# Mutating a minibinder against a YCII-related protein

The target is a YCII-related domain-containing protein from Pseudomonadota.

Target sequence: MTKYLYLYSGGGKPTKEKDAKAQMAAWMSYFGKLGSALVDHGTPLIPASTLLGTAQASAATGFSIIQAESHDQAVALTAGHPHLANGGGIEVFEYMPMPTM

Starting binder sequence: MSDFEKVAEVLEELENSDLSDEEILEILEELKKKFADLEEIAFGLKLLTFMYKQSPSNRREALRRFVNIFKNSGDDEDKLYEDFWNLMP

In silico complex, binder last:
């Protein structure tokens, strides 16, 4: 199992209570389906950021951490992701393996 | 005292307790049953229980966040759901 970062961008804050409730339920249902593949459901990020050194502005709005057997499986697990259903984006990064010492 | 304040007091007692995580989860499940007919509280407890299970390193913080949400936003439904939404990634 390798860890993968789902880096979220875009999507929208719902303007109606009913829509917000439905979207939160979809996130909980999605994370429930992931089961043990979910390492950390993550957190939203405050939009304002500080750029240091050669850093470039990111559109990141939040993240989750999952585990999967391959990068292709990590991408396949995004099927039905509520953030994508809301018109948001997910960038999938693979963790570099830690050497066993 | 409102139902939001009653739940907040129980969560605060759990936050400050020496109970095990399993014992706290059992009490959260009991609270979900007790307040099942109060839609806003039931939804918040479902979300709290989910976060409690899925973020072991932040369990006491999750309790504290919900104590504050129920105390400060329980009488304003729009603010309440905004606070819940701001917990989502």
């Amino acid at each position: 199992m390798t860890k993968y970062l789902y880096l979220y961008s875009g999507g929208g804050k719902p303007t109606k209570e009913k829509d917000a409730k439905a979207q939160m339920a979809a996130w909980m249902s999605y994370f429930g389906k992931l089961g043990s593949a979910l390492v950390d459901h993550g957190t939203p990020l405050i939009p304002a950021s500080t750029l240091l050194g050669t850093a470039q502005a990111s559109a990141a709005t939040g993240f989750s951490i999952i585990q999967a057997e391959s990068h292709d499986q990590a991408v396949a697990l995004t099927a039905g992701h509520p953030h994508l259903a809301n018109g948001g984006g997910i960038e999938v990064f693979e963790y570099m393996p830690m050497p066993t010492m | 005292m409102s139902d939001f304040e009653k739940v907040a007091e129980v969560l605060e007692e759990l936050e400050n307790s020496d109970l095990s995580d399993e014992e706290i989860l059992e009490i959260l499940e009991e609270l979900k049953k007790k307040f099942a007919d109060l839609e806003e509280i039931a939804f918040g407890l479902k979300l709290l229980t989910f976060m409690y299970k899925q973020s072991p390193s932040n369990r006491r913080e999750a309790l504290r966040r919900f104590v504050n949400i129920f105390k400060n936003s329980g009488d304003d439904e729009d603010k309440l759901y905004e606070d819940f939404w701001n917990l989502m990634p």

All structures here are computed models, and all binding outcomes are predictions drawn from them, not measurements.

## Step 1: Met88Leu

Binder loop residue Met88 rests against target Met24 and Trp27. Should Met88Leu be avoided?

Prediction: Not necessarily; it looks neutral. Leucine loses target Trp27 but keeps Met24, which may be enough. The starting binder remains the working design, since only improvements carry forward.

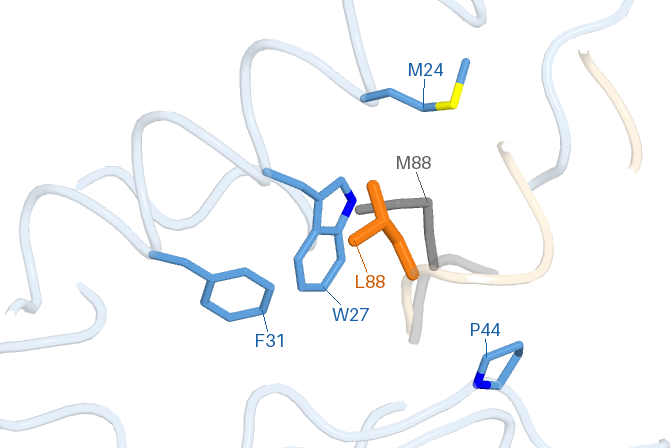
Met88Leu near target Met24 and Trp27, with the old side chain gray, the new one orange and target residues blue. The close-ups each come from a single predicted structure, whose polar contacts are dashed; the description keeps to bonds found in a majority of the models.

## Step 2: Glu39Lys + Asn86His + Met88Arg

Binder Glu39 forms a salt bridge with target Lys21, Asn86 grazes target Pro44, and Met88 meets target Met24 and Trp27. Would these mutations hurt binding?

Prediction: Yes, they are expected to hurt. The model cannot place this binder reliably, but positive charges plausibly suit neither a neighboring lysine nor a hydrophobic patch.

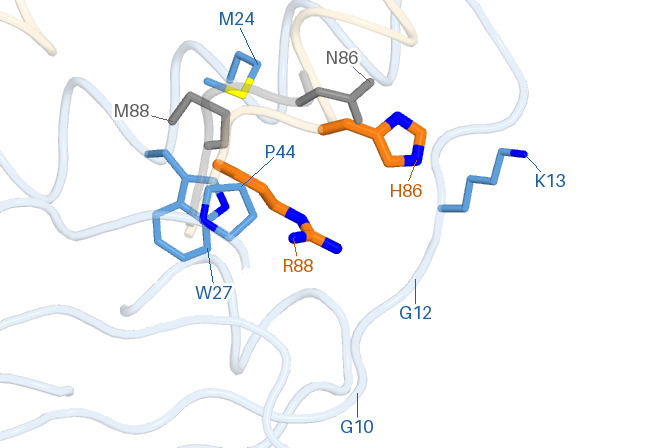
Met88Arg + Asn86His near target Met24, Trp27 and Pro44.

## Step 3: Glu39Ile + Tyr81Ala + Glu82His

Binder Glu39 and Glu82 pair with target Lys21 and Lys13 respectively, while Tyr81 lies against target Glu17 and Lys21. Does this combination strengthen binding?

Prediction: No, predicted binding gets far weaker. No dependable pose emerges, though removing salt bridges and an aromatic ring together is probably costly.

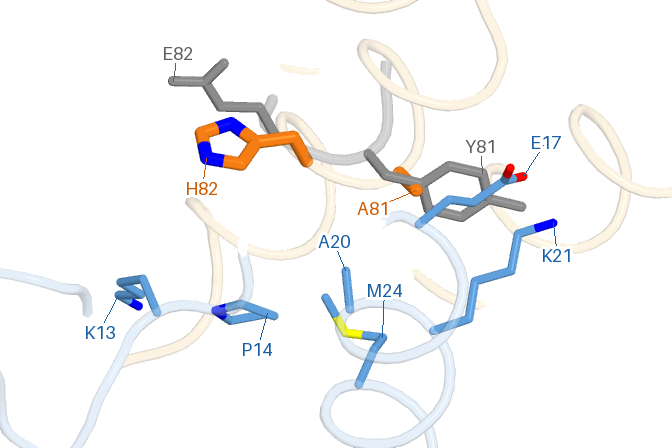
Tyr81Ala + Glu82His near target Lys13, Glu17 and Lys21.

## Step 4: Glu39Asp + Lys46Met + Leu47Ser

On binder helix 3, Glu39 pairs with target Lys21, while Leu47 contacts target Met28 and Lys46 skims it. Where does this variant land relative to the working design?

Prediction: Far below it. Its placement is uncertain; aspartate may fall short of the lysine, and small, polar serine may suit methionine poorly.

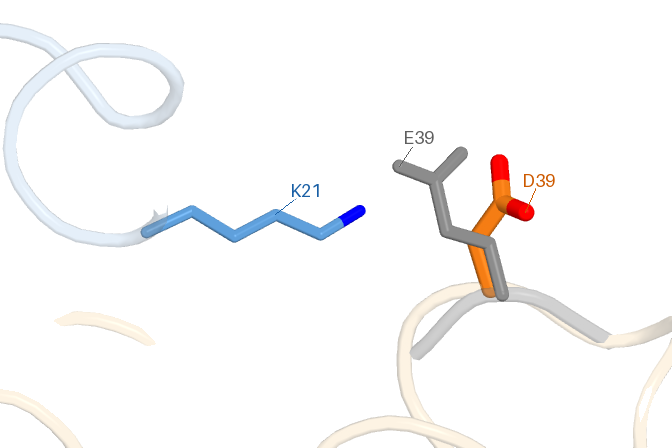
Glu39Asp near target Lys21, with the variant overlaid on the earlier design's pose.

## Step 5: Gln54Asn

Gln54, on binder helix 3, touches target Leu38. Should Gln54Asn be avoided?

Prediction: No, it greatly boosts predicted binding. Asparagine keeps that contact and gains a backbone-to-backbone hydrogen bond with target His41. Binder Ser57 and Asn58 add hydrogen bonds to target Asp40 and Gly42 respectively. The shorter side chain probably lets the binder settle closer to this target loop. Gln54Asn joins the working design.

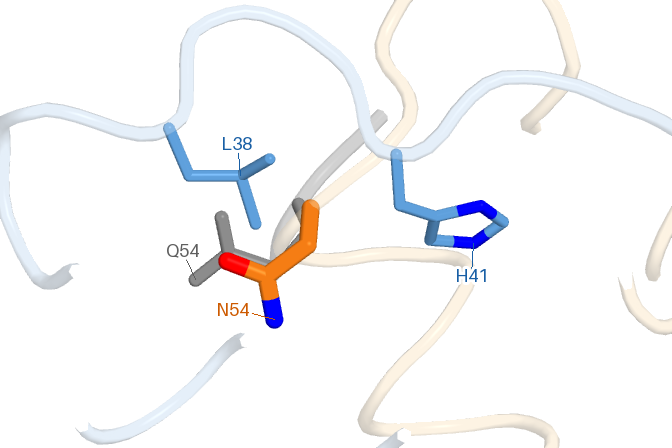
Gln54Asn beside target Leu38 and His41.

## Step 6: Phe43Thr + Met51Gly + Tyr81Leu

Binder Phe43 covers target Lys21, Met24 and Met28; Met51 meets target His41; Tyr81 meets target Glu17 and Lys21. Would these mutations hurt how the binder sticks?

Prediction: Yes, they are predicted to hurt badly. Binder Leu81 keeps its partners, but Thr43 loses lasting contact and Gly51 hardly reaches the target. Lost hydrophobic packing is a likely cause.

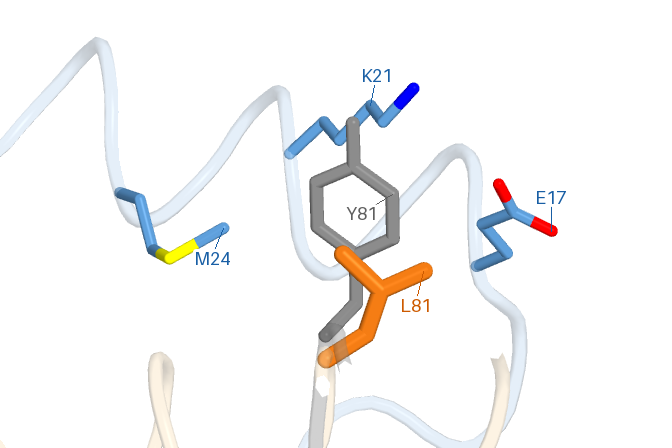
Tyr81Leu near target Glu17, Lys21 and Met24.

## Step 7: Leu47Phe + Phe84His + Asn86Asp

Binder Leu47 and Phe84 contact target Met28 and Met24 respectively, and Asn86 grazes target Pro44. Do these mutations strengthen binding?

Prediction: No, modeled binding weakens sharply. Binder Phe47 reaches both methionines and Asp86 stays peripheral, but His84 only brushes target Met24, and Phe43 loses target Met28. A more polar ring and added bulk may disturb the fit.

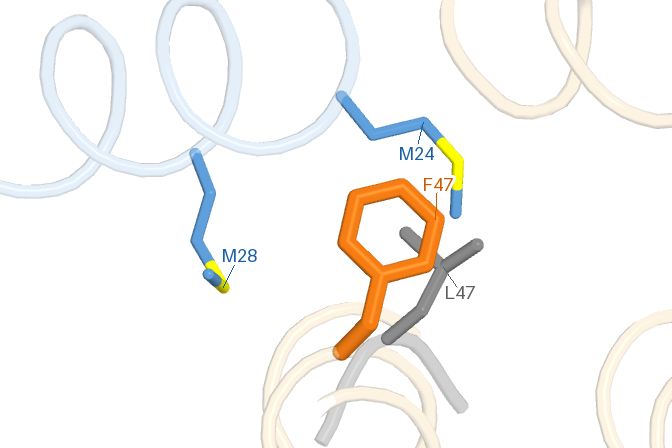
Leu47Phe against target Met24 and Met28.

## Step 8: Phe43Ile + Phe84Trp + Asn86Asp

Binder Phe43 spans target Lys21, Met24 and Met28, Phe84 shares target Met24, and Asn86 skims target Pro44. Where does this variant land against the working design?

Prediction: Far below it. Binder Trp84 holds target Met24 and Asp86 pairs with target Lys13, which binder Glu82 releases. Binder Ile43 scarcely reaches the target, suggesting that the lost ring matters.

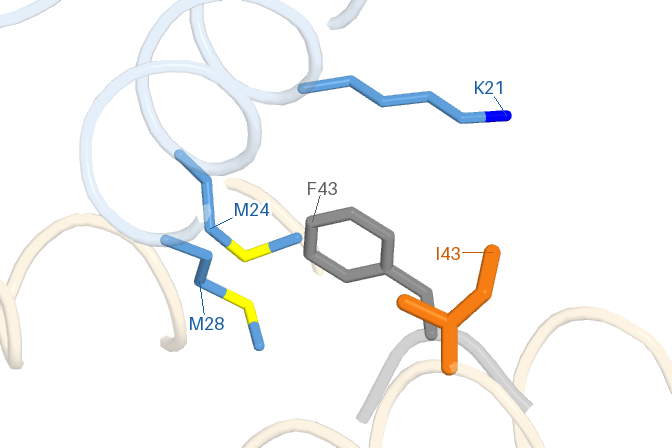
Phe43Ile near target Lys21, Met24 and Met28.

## Step 9: Trp85Phe

Trp85, on binder helix 5, nestles against target Pro14, Gln23 and Met24. Should Trp85Phe be avoided?

Prediction: Yes, on its own it lowers predicted binding. Phenylalanine keeps those partners and adds target Lys13 and Ala20. However, binder Phe43 loses target Met28 and Met88 loses target Met24, which may outweigh the gains.

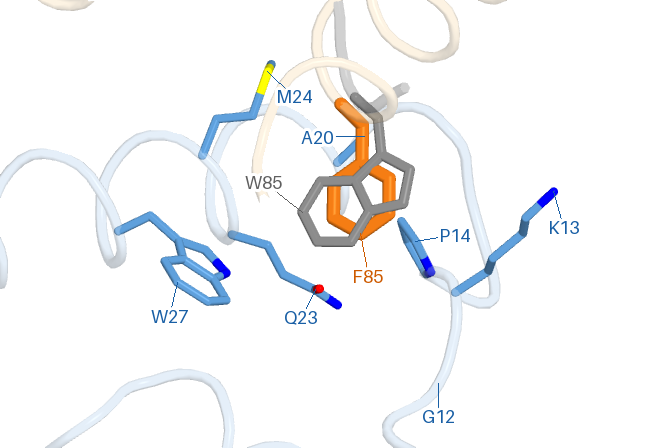
Trp85Phe among target Pro14, Gln23 and Met24.

## Step 10: Phe50Asn + Asn58Lys + Pro89Gly

Binder Phe50 contacts target Met28, Phe31 and His41; Asn58 hydrogen-bonds to target Gly42; Pro89 meets target Tyr8, Trp27, Phe31 and Thr43. Would replacing them hurt?

Prediction: Yes, a large loss is expected. The pose is unreliable, but stripping nonpolar surface from an aromatic patch is a plausible cause.

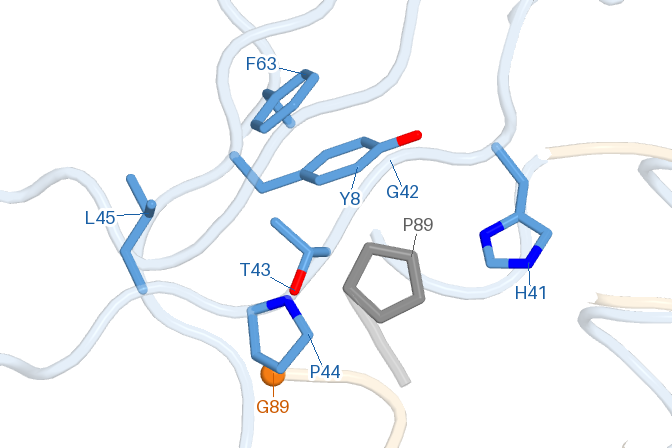
Pro89Gly near target Tyr8 and Thr43, with the variant overlaid on the earlier design's pose.

## Step 11: Glu39Pro + Phe43Trp + Phe50Met

Binder Glu39 pairs with target Lys21; Phe43 covers target Lys21, Met24 and Met28; Phe50 meets target Met28, Phe31 and His41. Does this combination strengthen binding?

Prediction: No, computed binding is far weaker. Binder Trp43 reaches target Met24, Ala25 and Met28, but Pro39 loses the salt bridge and Met50 retains only target Phe31. Hydrogen bonds to target Asp40 and Gly42 also disappear, perhaps because helix 3 sits differently.

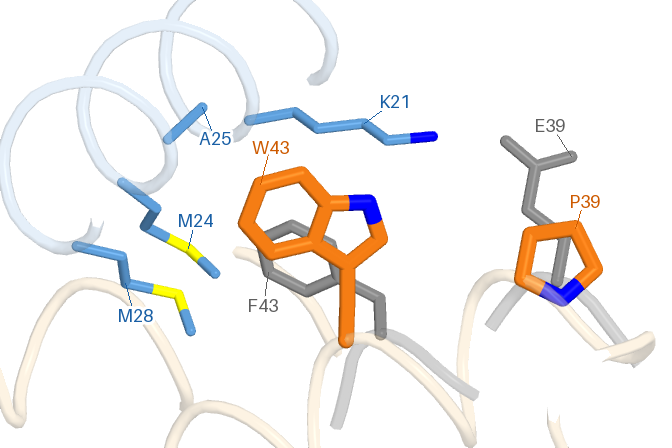
Phe43Trp + Glu39Pro near target Lys21, Met24, Ala25 and Met28.

## Step 12: Glu77Arg + Glu82Val + Trp85Phe

Binder Glu77 lies against the similarly charged target Glu17, Glu82 pairs with target Lys13, and Trp85 contacts target Pro14, Gln23 and Met24. Where does this variant land relative to the working design?

Prediction: Above it. Binder Arg77 forms a salt bridge with target Glu17, though it also nears target Lys21. Binder Val82 meets target Thr15, and Phe85 keeps tryptophan's partners. Turning repulsion into attraction may help, but that change is not isolated. All three mutations carry forward, including Trp85Phe, which fares worse alone.

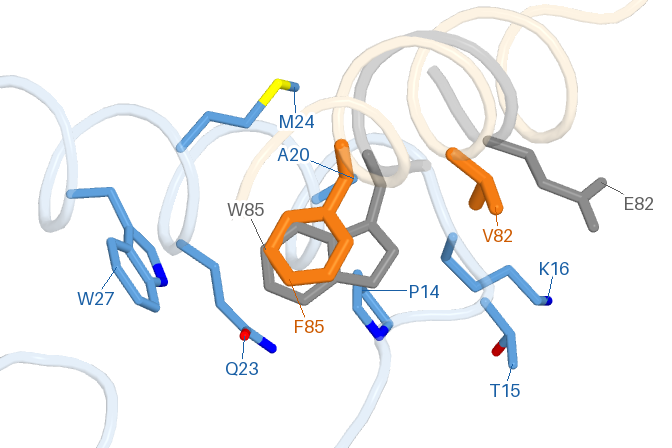
Trp85Phe + Glu82Val near target Pro14, Thr15, Gln23 and Met24.

## Step 13: Lys46Arg + Leu47Ala + Pro89Ser

Binder Lys46 and Leu47 touch target Met28, while Pro89 meets target Tyr8, Trp27, Phe31 and Thr43. Should this combination be avoided?

Prediction: Yes, predicted binding drops. Binder Arg46 and Ala47 make only glancing contact, and Ser89 keeps just target Trp27. Thinner hydrophobic packing probably explains the decline.

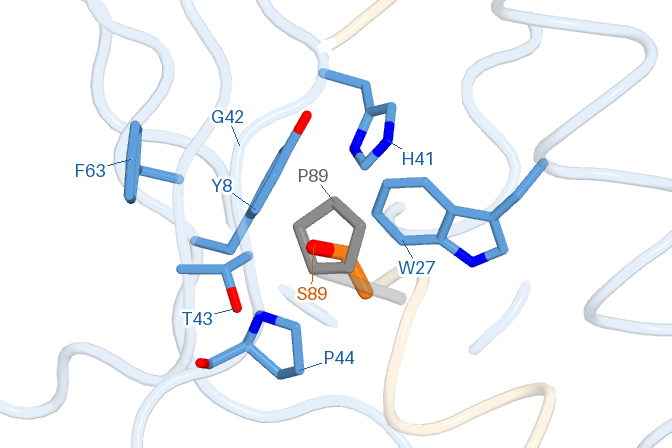
Pro89Ser near target Tyr8, Trp27 and Thr43.

## Step 14: Glu39Asp + Arg77Tyr + Phe85Leu

Binder Glu39 and Arg77 pair with target Lys21 and Glu17 respectively; Phe85 contacts target Pro14, Gln23 and Met24. Would these mutations hurt binding?

Prediction: Yes, they are predicted to hurt. Binder Tyr77 and Leu85 maintain packing, but Asp39 disengages. Losing the salt bridges is the likeliest cost.

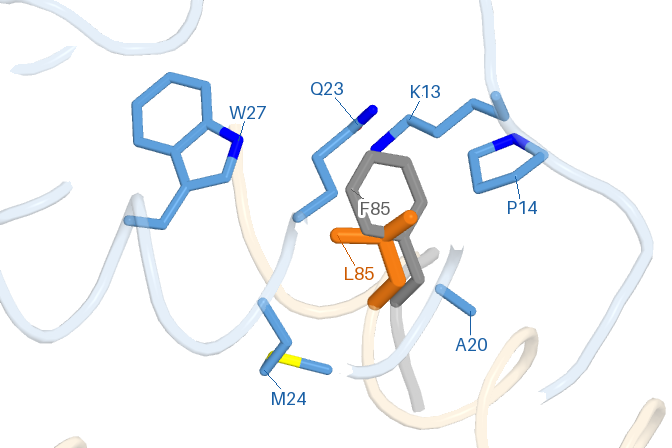
Phe85Leu among target Pro14, Ala20, Gln23 and Met24.

## Step 15: Leu28Phe

Leu28, on binder helix 2, has no lasting target contact. Does Leu28Phe strengthen binding?

Prediction: No, modeled binding stays about the same, presumably because phenylalanine also sits outside the interface. The working design keeps leucine.

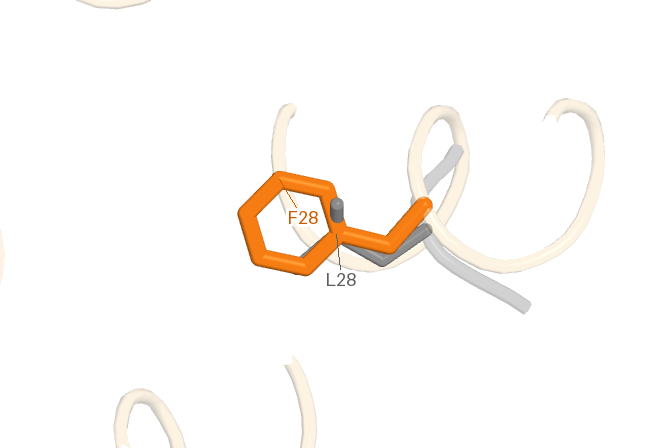
Leu28Phe, with no target residue close enough to draw.

## Step 16: Tyr81Lys

Tyr81, on binder helix 5, now lies across target Glu17, Lys21 and Met24. Where does Tyr81Lys land against the working design?

Prediction: Far below it. Lysine merely grazes target Ala20, and binder Arg77 loses its packing against target Glu17. A broad ring seems to cover this surface better than a flexible, charged chain.

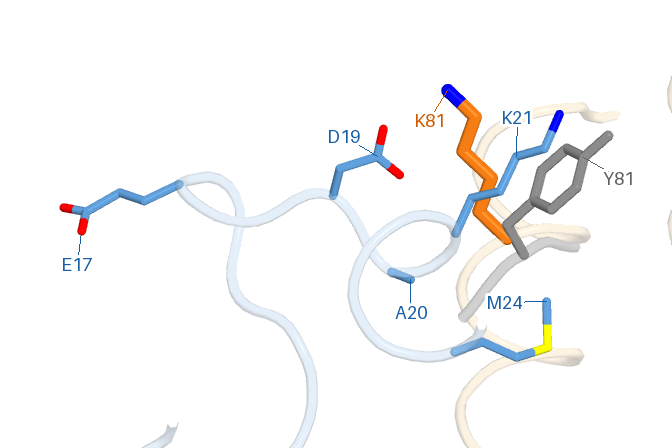
Tyr81Lys near target Glu17, Ala20, Lys21 and Met24.

## Step 17: Phe66Ala

Phe66, on binder helix 4, does not consistently touch the target. Should Phe66Ala be avoided?

Prediction: Not necessarily; it is computed to be neutral, probably because alanine likewise stays clear of the target. The working design is unchanged.

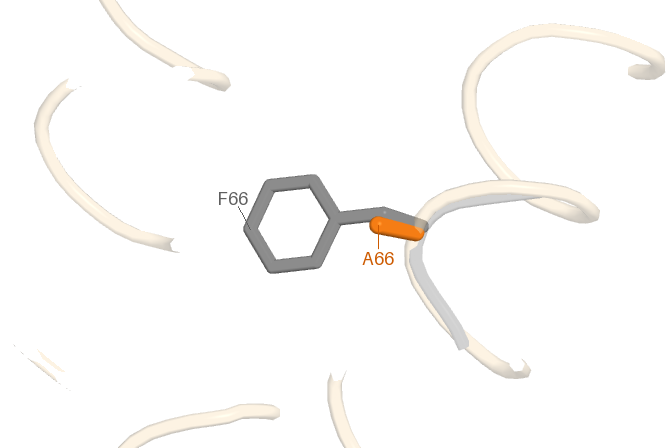
Phe66Ala, with no target residue near enough to show.

## Step 18: Asp21Pro + Phe66Ala + Asn86Ala

Binder Asp21 (helix 2) and Phe66 lie off the interface, while Asn86 brushes target Lys13 and Pro44. Would these mutations hurt how the binder sticks?

Prediction: No, they are actually expected to help. Among the new residues, only Ala86 even grazes the target, at Pro44. Elsewhere, binder Phe50 gains target Leu38, and binder Asn58 and Arg65 engage target Thr43, while the hydrogen bond to target Gly42 is lost. The mutated residues' own contacts do not explain the gain. All three mutations carry forward.

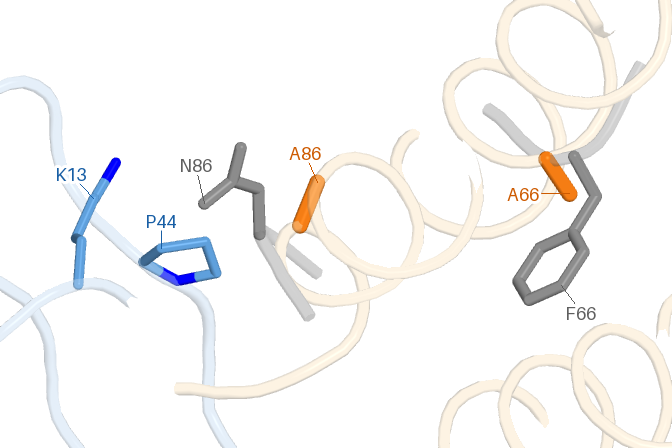
Asn86Ala + Phe66Ala, shown with target Lys13 and Pro44.

## The resulting design

The best design carries Asp21Pro + Gln54Asn + Phe66Ala + Glu77Arg + Glu82Val + Trp85Phe + Asn86Ala. It is predicted to bind far better than the start, with a confidently modeled interface.

Final sequence: MSDFEKVAEVLEELENSDLSPEEILEILEELKKKFADLEEIAFGLKLLTFMYKNSPSNRREALRRAVNIFKNSGDDRDKLYVDFFALMP

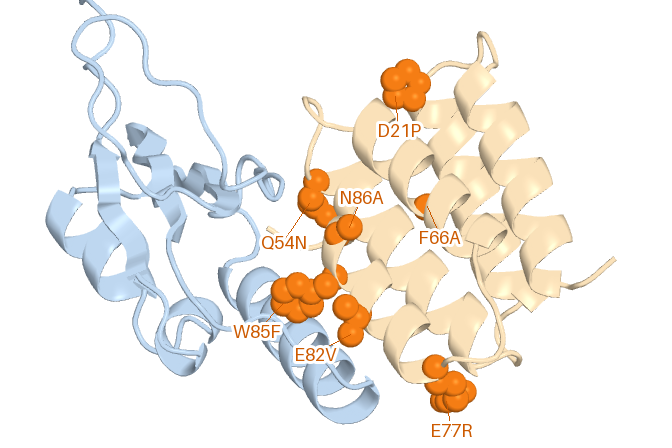
The final complex, with the target pale blue, the binder pale orange and side chains that differ from the start as orange spheres.

## What this target wants

The predictions favor hydrophobic cover over target Met24, Trp27, Met28 and Phe31, supplied by binder Phe43, Leu47, Phe50, Phe84, Met88 and Pro89. Leucine also serves at position 88. Binder position 85 suits an aromatic ring, with tryptophan preferred in the direct comparison.

Single mutations give the clearest support to binder Asn54, a short side chain beside the target's Leu38–His41 loop, and Tyr81, a broad ring across target Glu17, Lys21 and Met24. Combined mutations suggest matching charges too: binder Glu39 opposite target Lys21, and binder Arg77 opposite target Glu17.

The predictions disfavor lysine at binder position 81, along with combinations that shrink the central hydrophobic side chains, make them polar, or break the salt bridge to target Lys21.